Engineer: The target is bacterial general stress protein 39: MSELGGLDILVNNAGRQQYCESIEELTTAAFDATFKTNVYAPFWITRAALRHLSEGAVIINTSSVQAFKPSEILLDYAQTKACNVAFTKSLAKQLGPKGIRVNAVAPGPYWTPLQSSGGQPQEKVQQFGADTPLGRPGQPVEIAPLYVLLASDSSSYASGQVWCSDGGTGVA

The starting minibinder is: HRRRRFNVRTPGPNGDELAVEIARAFVRAGFKRVIVFFSNFDGDDDDDDLDILDDLFKDDDDPVIVLSLSPR

Analyst: All structures and binding outcomes discussed here are computed predictions, not measurements.

Engineer: With the starting binder as the template, should E21->M/R33->Y be considered a gain-of-binding variant?

Analyst: No, predicted binding falls sharply, so the template stays. Binder E21 rests against target P140 and V141, while R33 pairs its backbone with target D8 and I9 and forms a salt bridge to D8. Tyrosine cannot supply that charge, but the variant has no reliable modelled placement, and neither change can be singled out.

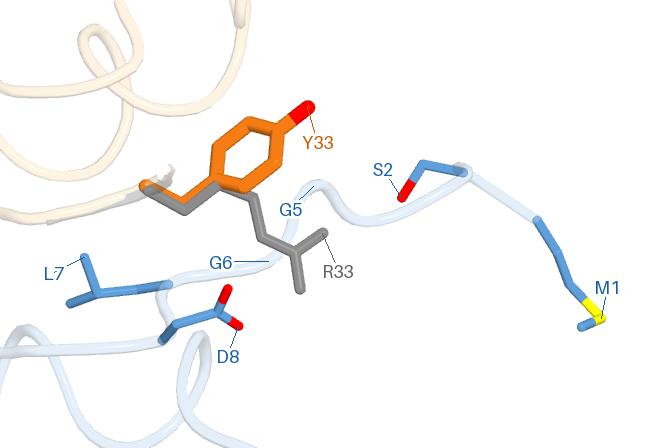
R33->Y, with the old side chain gray, the new one orange, and target residues including G6, L7 and D8 blue. Here and below, any dashes link polar atoms that lie close in one sampled model; some don't hold up in repeat predictions, and the text doesn't count them.

Engineer: Could D45->E/F57->W cost the binder some of its grip?

Analyst: No, the predicted grip stays as before. The longer E45 reaches target W44 and forms a salt bridge with target R47, while W57 covers target L7 and H52 as phenylalanine does. Binder L50 loses target A48, possibly offsetting the gains. Neutral changes like these are not carried forward.

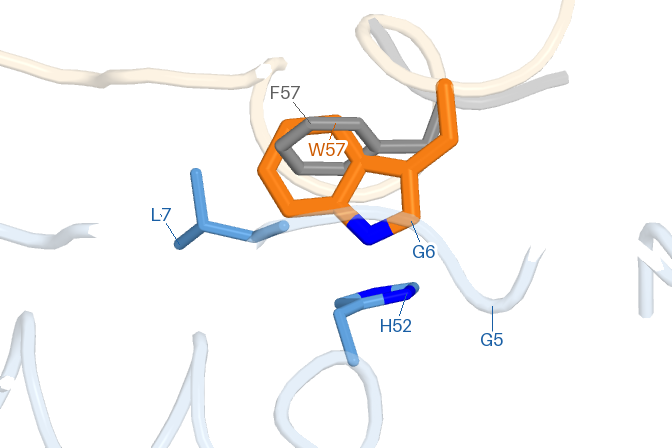
F57->W beside target L7 and H52.

Engineer: Is the F41->Y/D54->E variant a stronger binder?

Analyst: No, it is predicted to bind about as well. Loop residue 41 keeps an aromatic ring against target W44, though its backbone pairing with target T37 goes. E54 retains the salt bridge to target R51 but drops the hydrogen bond to target H52.

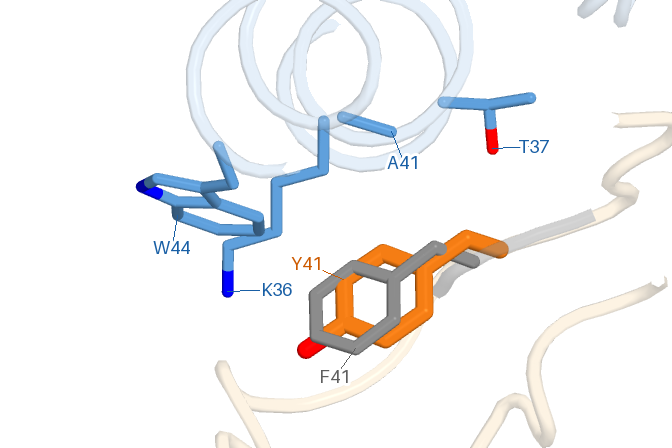
F41->Y beside target T37 and W44.

Engineer: Should V34->T/L53->R count as a gain in binding?

Analyst: No, computed binding is neutral. Threonine, shaped like valine, still meets target I9. In the second helix, R53 gives up leucine's contact with target A48, but binder I52 picks up target A48 and A49, which may compensate.

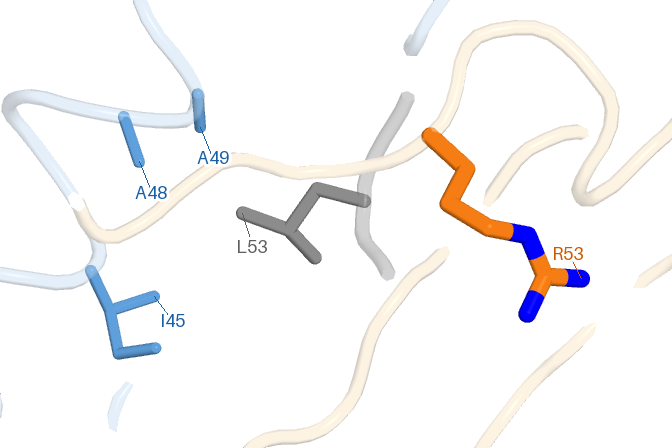
L53->R beside target I45, A48 and A49.

Engineer: Could F6->N/L50->Q loosen the grip?

Analyst: No, the modelled grip holds. Binder position 6 has no lasting target contact either way. L50 touches target W44, I45 and A48, whereas polar glutamine keeps only A48. New contacts from binder D49 to target I45 and binder R33 to target E3 may balance that.

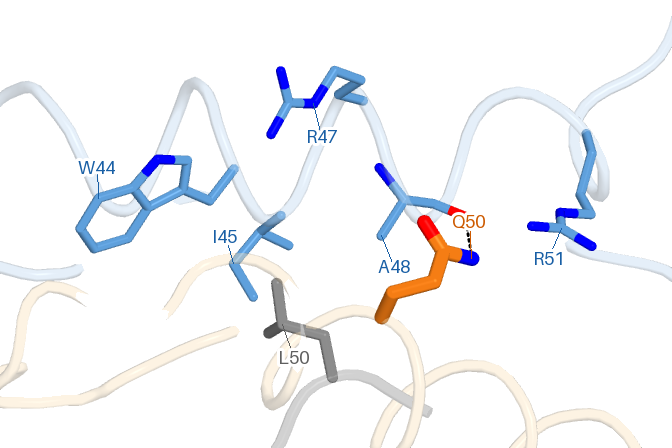
L50->Q beside target W44, I45 and A48.

Engineer: Does D45->Q/D54->Q make a stronger binder?

Analyst: No, expected binding is about the same. Binder D45 only grazes target W44, and Q45 makes no steady contact. Uncharged Q54 loses both the salt bridge to target R51 and the hydrogen bond to target H52, suggesting they contribute little.

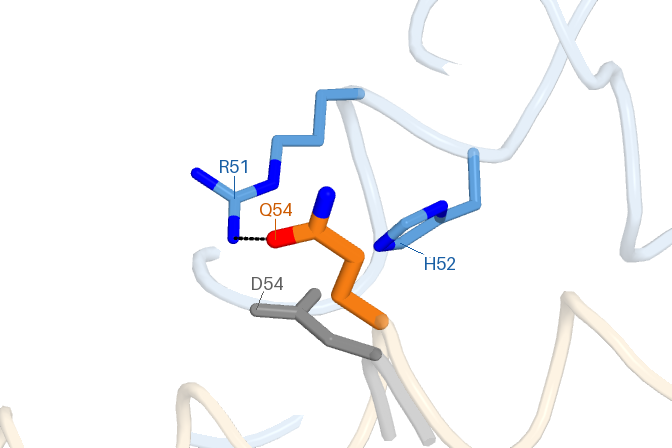
D54->Q beside target R51 and H52.

Engineer: Should F37->V/N40->Q be considered a gain-of-binding variant?

Analyst: No, predicted binding is neutral. Valine suits a strand, and V37 keeps the contact with target I45 while extending the backbone pairing from target V11 and N13 to A14. Q40 settles against target T37, which asparagine only brushes. The ring at binder position 37 appears dispensable.

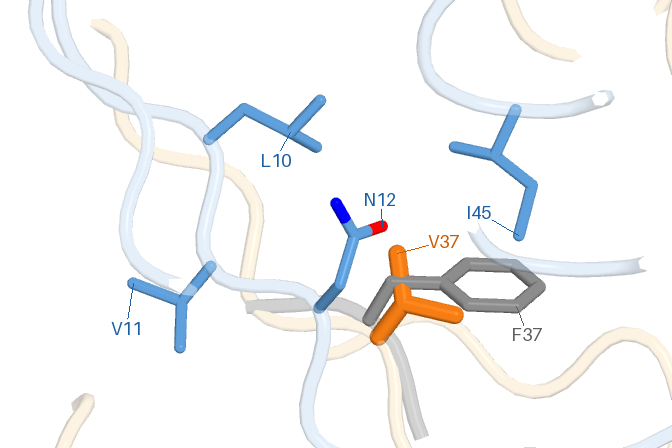
F37->V beside target L10, V11 and I45.

Engineer: Could D45->E/D54->S cost some grip?

Analyst: No, the computed grip is unchanged. E45 again lies closer against target W44, and S54 replaces the salt bridge to target R51 with a hydrogen bond. Charge at binder position 54 again seems optional.

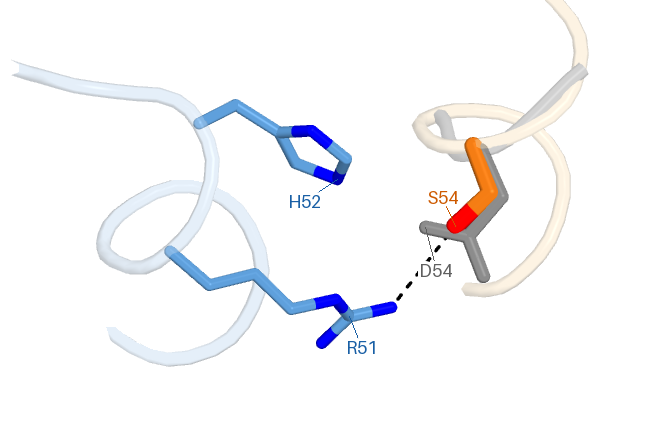
D54->S beside target R51 and H52.

Engineer: Is the S39->G/D46->P variant a stronger binder?

Analyst: Yes, it is predicted to be stronger, and it becomes the template. Where D46 has no steady contact, proline lays its nonpolar ring against target W44. G39, like serine, only skims the target, but its flexibility may help nearby binder F37 reach target L10 and pair with target A14. Binder E17 also gains target T112. This trial cannot divide the credit between the changes.

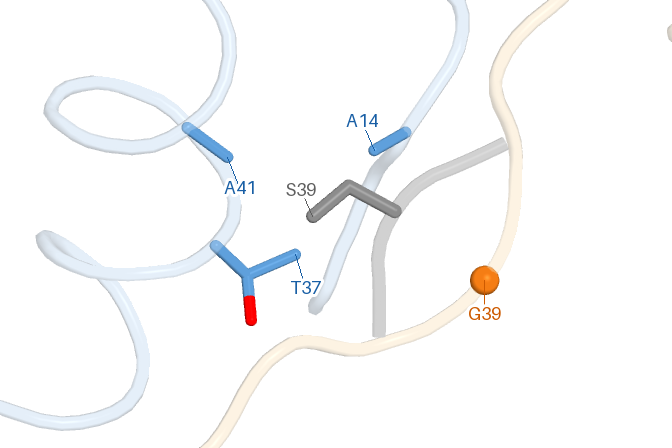
S39->G beside target A14, T37 and A41.

Engineer: Should E17->L/F38->L count as a gain in binding?

Analyst: No, modelled binding is neutral. In the first helix, L17 keeps target P113 and trades T112 for P140. Binder position 38 stays marginal, while F37 gains target A41 but loses its links to target L10 and A14.

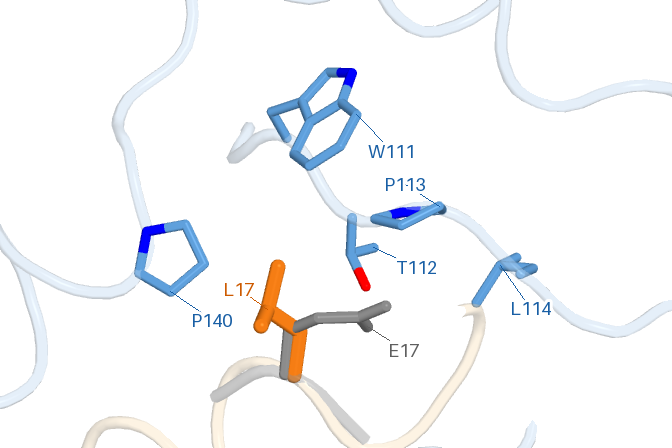
E17->L beside target T112, P113 and P140.

Engineer: Could L53->F/D60->E weaken the binder's hold?

Analyst: No, the predicted hold stays as before. F53 reaches beyond target A48 and A49 to L7, I45 and H52. However, binder R33 and I35 lose target L7 and L10 respectively, so the ring may merely redistribute packing. Neither acid at binder position 60 engages the target steadily.

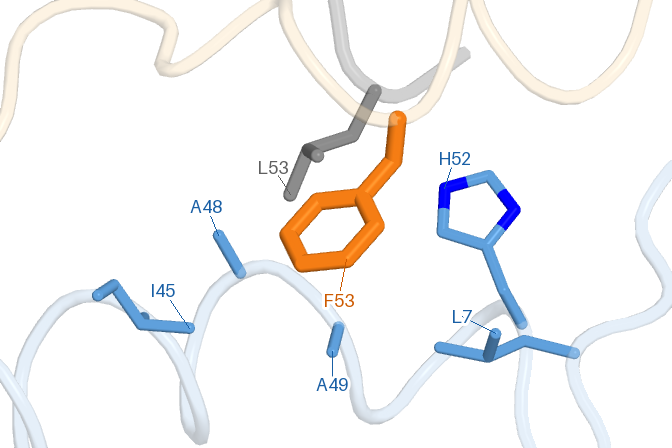
L53->F beside target L7, I45, A48, A49 and H52.

Engineer: Is F26->W/F41->L/F57->I a stronger binder?

Analyst: No, it is predicted to be far weaker, with no dependable bound arrangement, so the template stands. There, F26 nestles among target I9, V11, Y147, V148 and A151, F41 meets target W44, and F57 meets target G6, L7 and H52. Tryptophan may be too bulky for the pocket around F26, though no change is isolated.

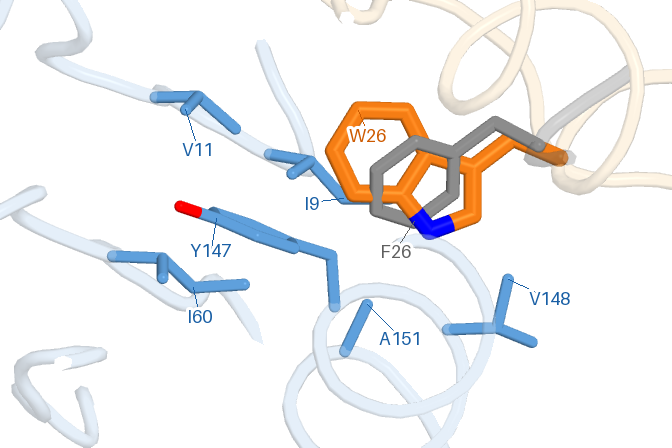
F26->W beside target I9, V11, Y147, V148 and A151.

Engineer: Should F37->I/D49->V/F57->V be considered a gain-of-binding variant?

Analyst: Yes, it gains predicted binding and becomes the template. Strand-friendly I37 keeps its backbone pairing and target I45, though not L10. V57 keeps target H52, leaves L7 and gains a backbone hydrogen bond with target G6. V49 removes an unengaged charge but only brushes target I45. Binder D42 also gains a salt bridge to target R16. Better backbone fit may contribute, but the gain belongs to the set.

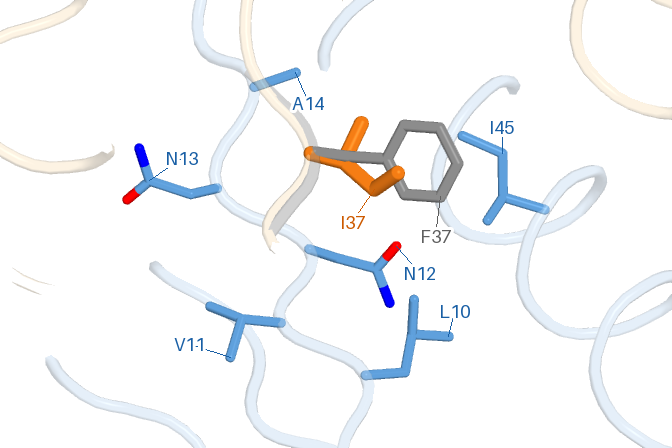
F37->I beside target V11, N13, A14 and I45.

Engineer: Could F26->M/F41->Y/L50->M cost some grip?

Analyst: No, the expected grip is much the same. Flexible, nonpolar M26 keeps phenylalanine's partners except target V11, although binder A25 and F31 lose some nearby packing. Y41 preserves the contacts with target T37 and W44, and M50 keeps target A48 while exchanging I45 for R51.

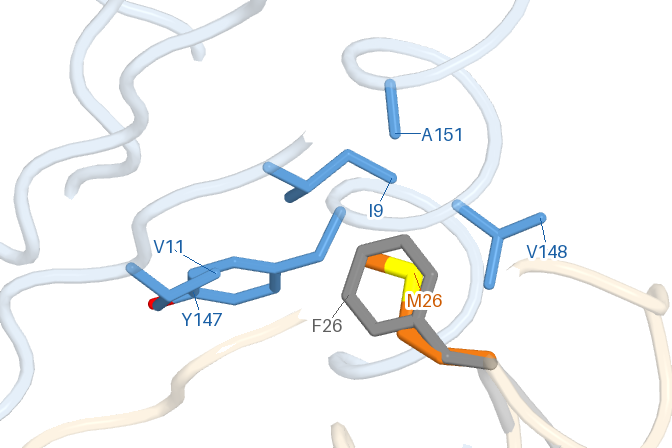
F26->M beside target I9, V11, Y147 and V148.

Engineer: Does L53->I/D59->E make a stronger binder?

Analyst: No, it is computed to bind about as well. I53 covers target A48 and A49 just as the equally sized leucine does, and binder position 59 finds no lasting partner with either acid.

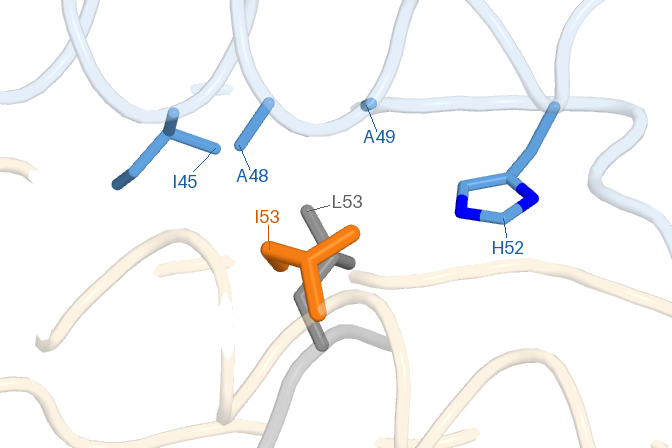
L53->I beside target A48 and A49.

Engineer: Should F26->Y/V49->T/L69->I count as a gain in binding?

Analyst: No, predicted binding is neutral. Y26 keeps the ring's contacts and adds a hydrogen bond to the backbone of target Y147. T49 and I69 both lose touch with target I45, though I69 retains target A14. The new bond may only repay the cost of taking a hydroxyl out of water.

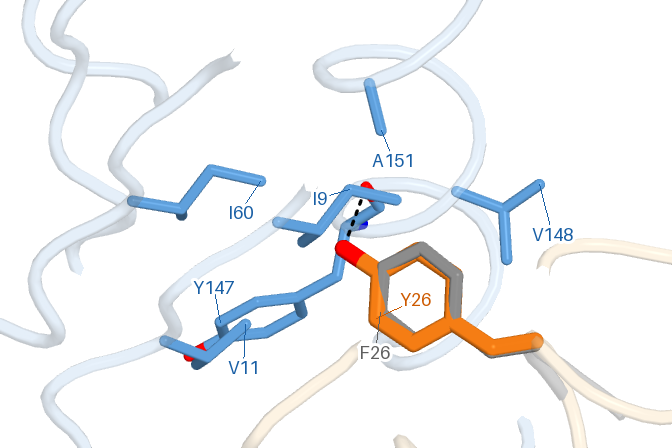
F26->Y beside target I9, V11, Y147 and A151.

Engineer: Could F26->L/F38->T/F41->L loosen the grip?

Analyst: No, the modelled grip holds. L41 keeps target T37 and W44 and adds K36, T38 remains peripheral, and binder G39 pairs with target G15. Yet L26 retains only target V148 from its pocket, so the contacts do not fully explain the tolerance.

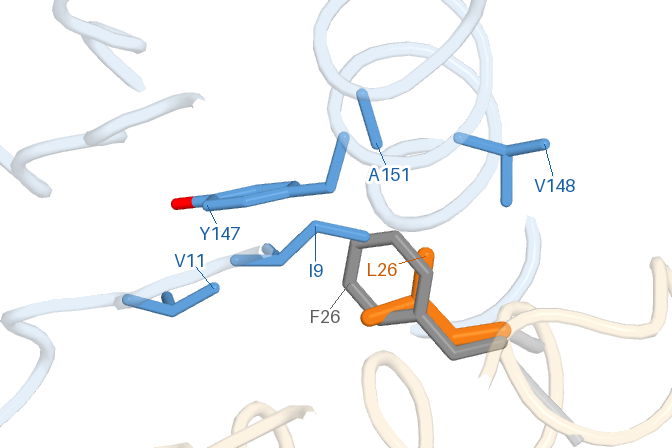
F26->L beside target I9, Y147 and V148.

Engineer: Is the N40->E/D60->M variant a stronger binder?

Analyst: Yes, it is predicted to be stronger and becomes the template. N40 already lies against target R16, and glutamate adds a salt bridge there as binder D42 loses its own. M60 reaches the hydrophobic target L7, where aspartate has no steady contact. Binder G39 also pairs with target G15. Either change, or both, could account for the gain.

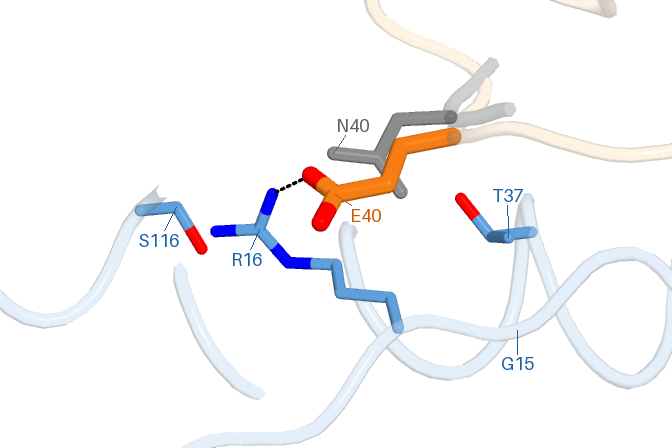
N40->E beside target G15, R16 and T37.

Engineer: Which design is best overall?

Analyst: The one carrying F37->I/S39->G/N40->E/D46->P/D49->V/F57->V/D60->M. Its predicted binding is far better than the starting design's, and its interface is modelled with confidence. Its sequence is: HRRRRFNVRTPGPNGDELAVEIARAFVRAGFKRVIVIFGEFDGDDPDDVLDILDDLVKDMDDPVIVLSLSPR

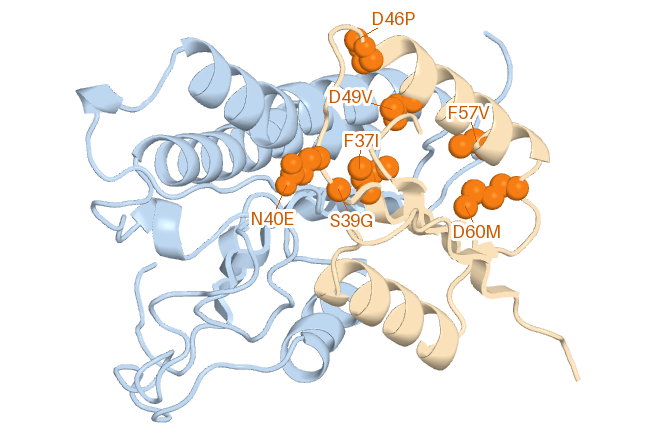
The final complex, with the target pale blue, the binder pale orange, and side chains that differ from the start as orange spheres.

Engineer: What does this target want from a binder?

Analyst: The predictions favor backbone pairing flanked by hydrophobic packing. Binder R33, I35, I37 and G39 pair along the target from D8 to G15, with isoleucine, valine or phenylalanine accepted at 37. Complementary charges sit at either end: R33 for target D8, and E40 for target R16.

On one flank, binder I22, F26 and F31 offer nonpolar side chains to the patch around target I9, Y147 and V148, while L18 and E21 meet target P140. On the other, binder F41, P46, L50 and L53 cover target W44, I45, A48 and A49. Nonpolar V57 and M60 reach target H52 and L7 respectively. Every retained change comes in a group, so individual contributions remain inferences.

The predictions show no benefit from variants with extra bulk at binder position 53 or different polar residues at 45 and 54. They argue against replacing E21 and R33 together with uncharged residues, and against F26->W/F41->L/F57->I. In that set, tryptophan is the likeliest suspect, since other variants tolerate methionine, tyrosine or leucine at 26, leucine at 41 and valine at 57.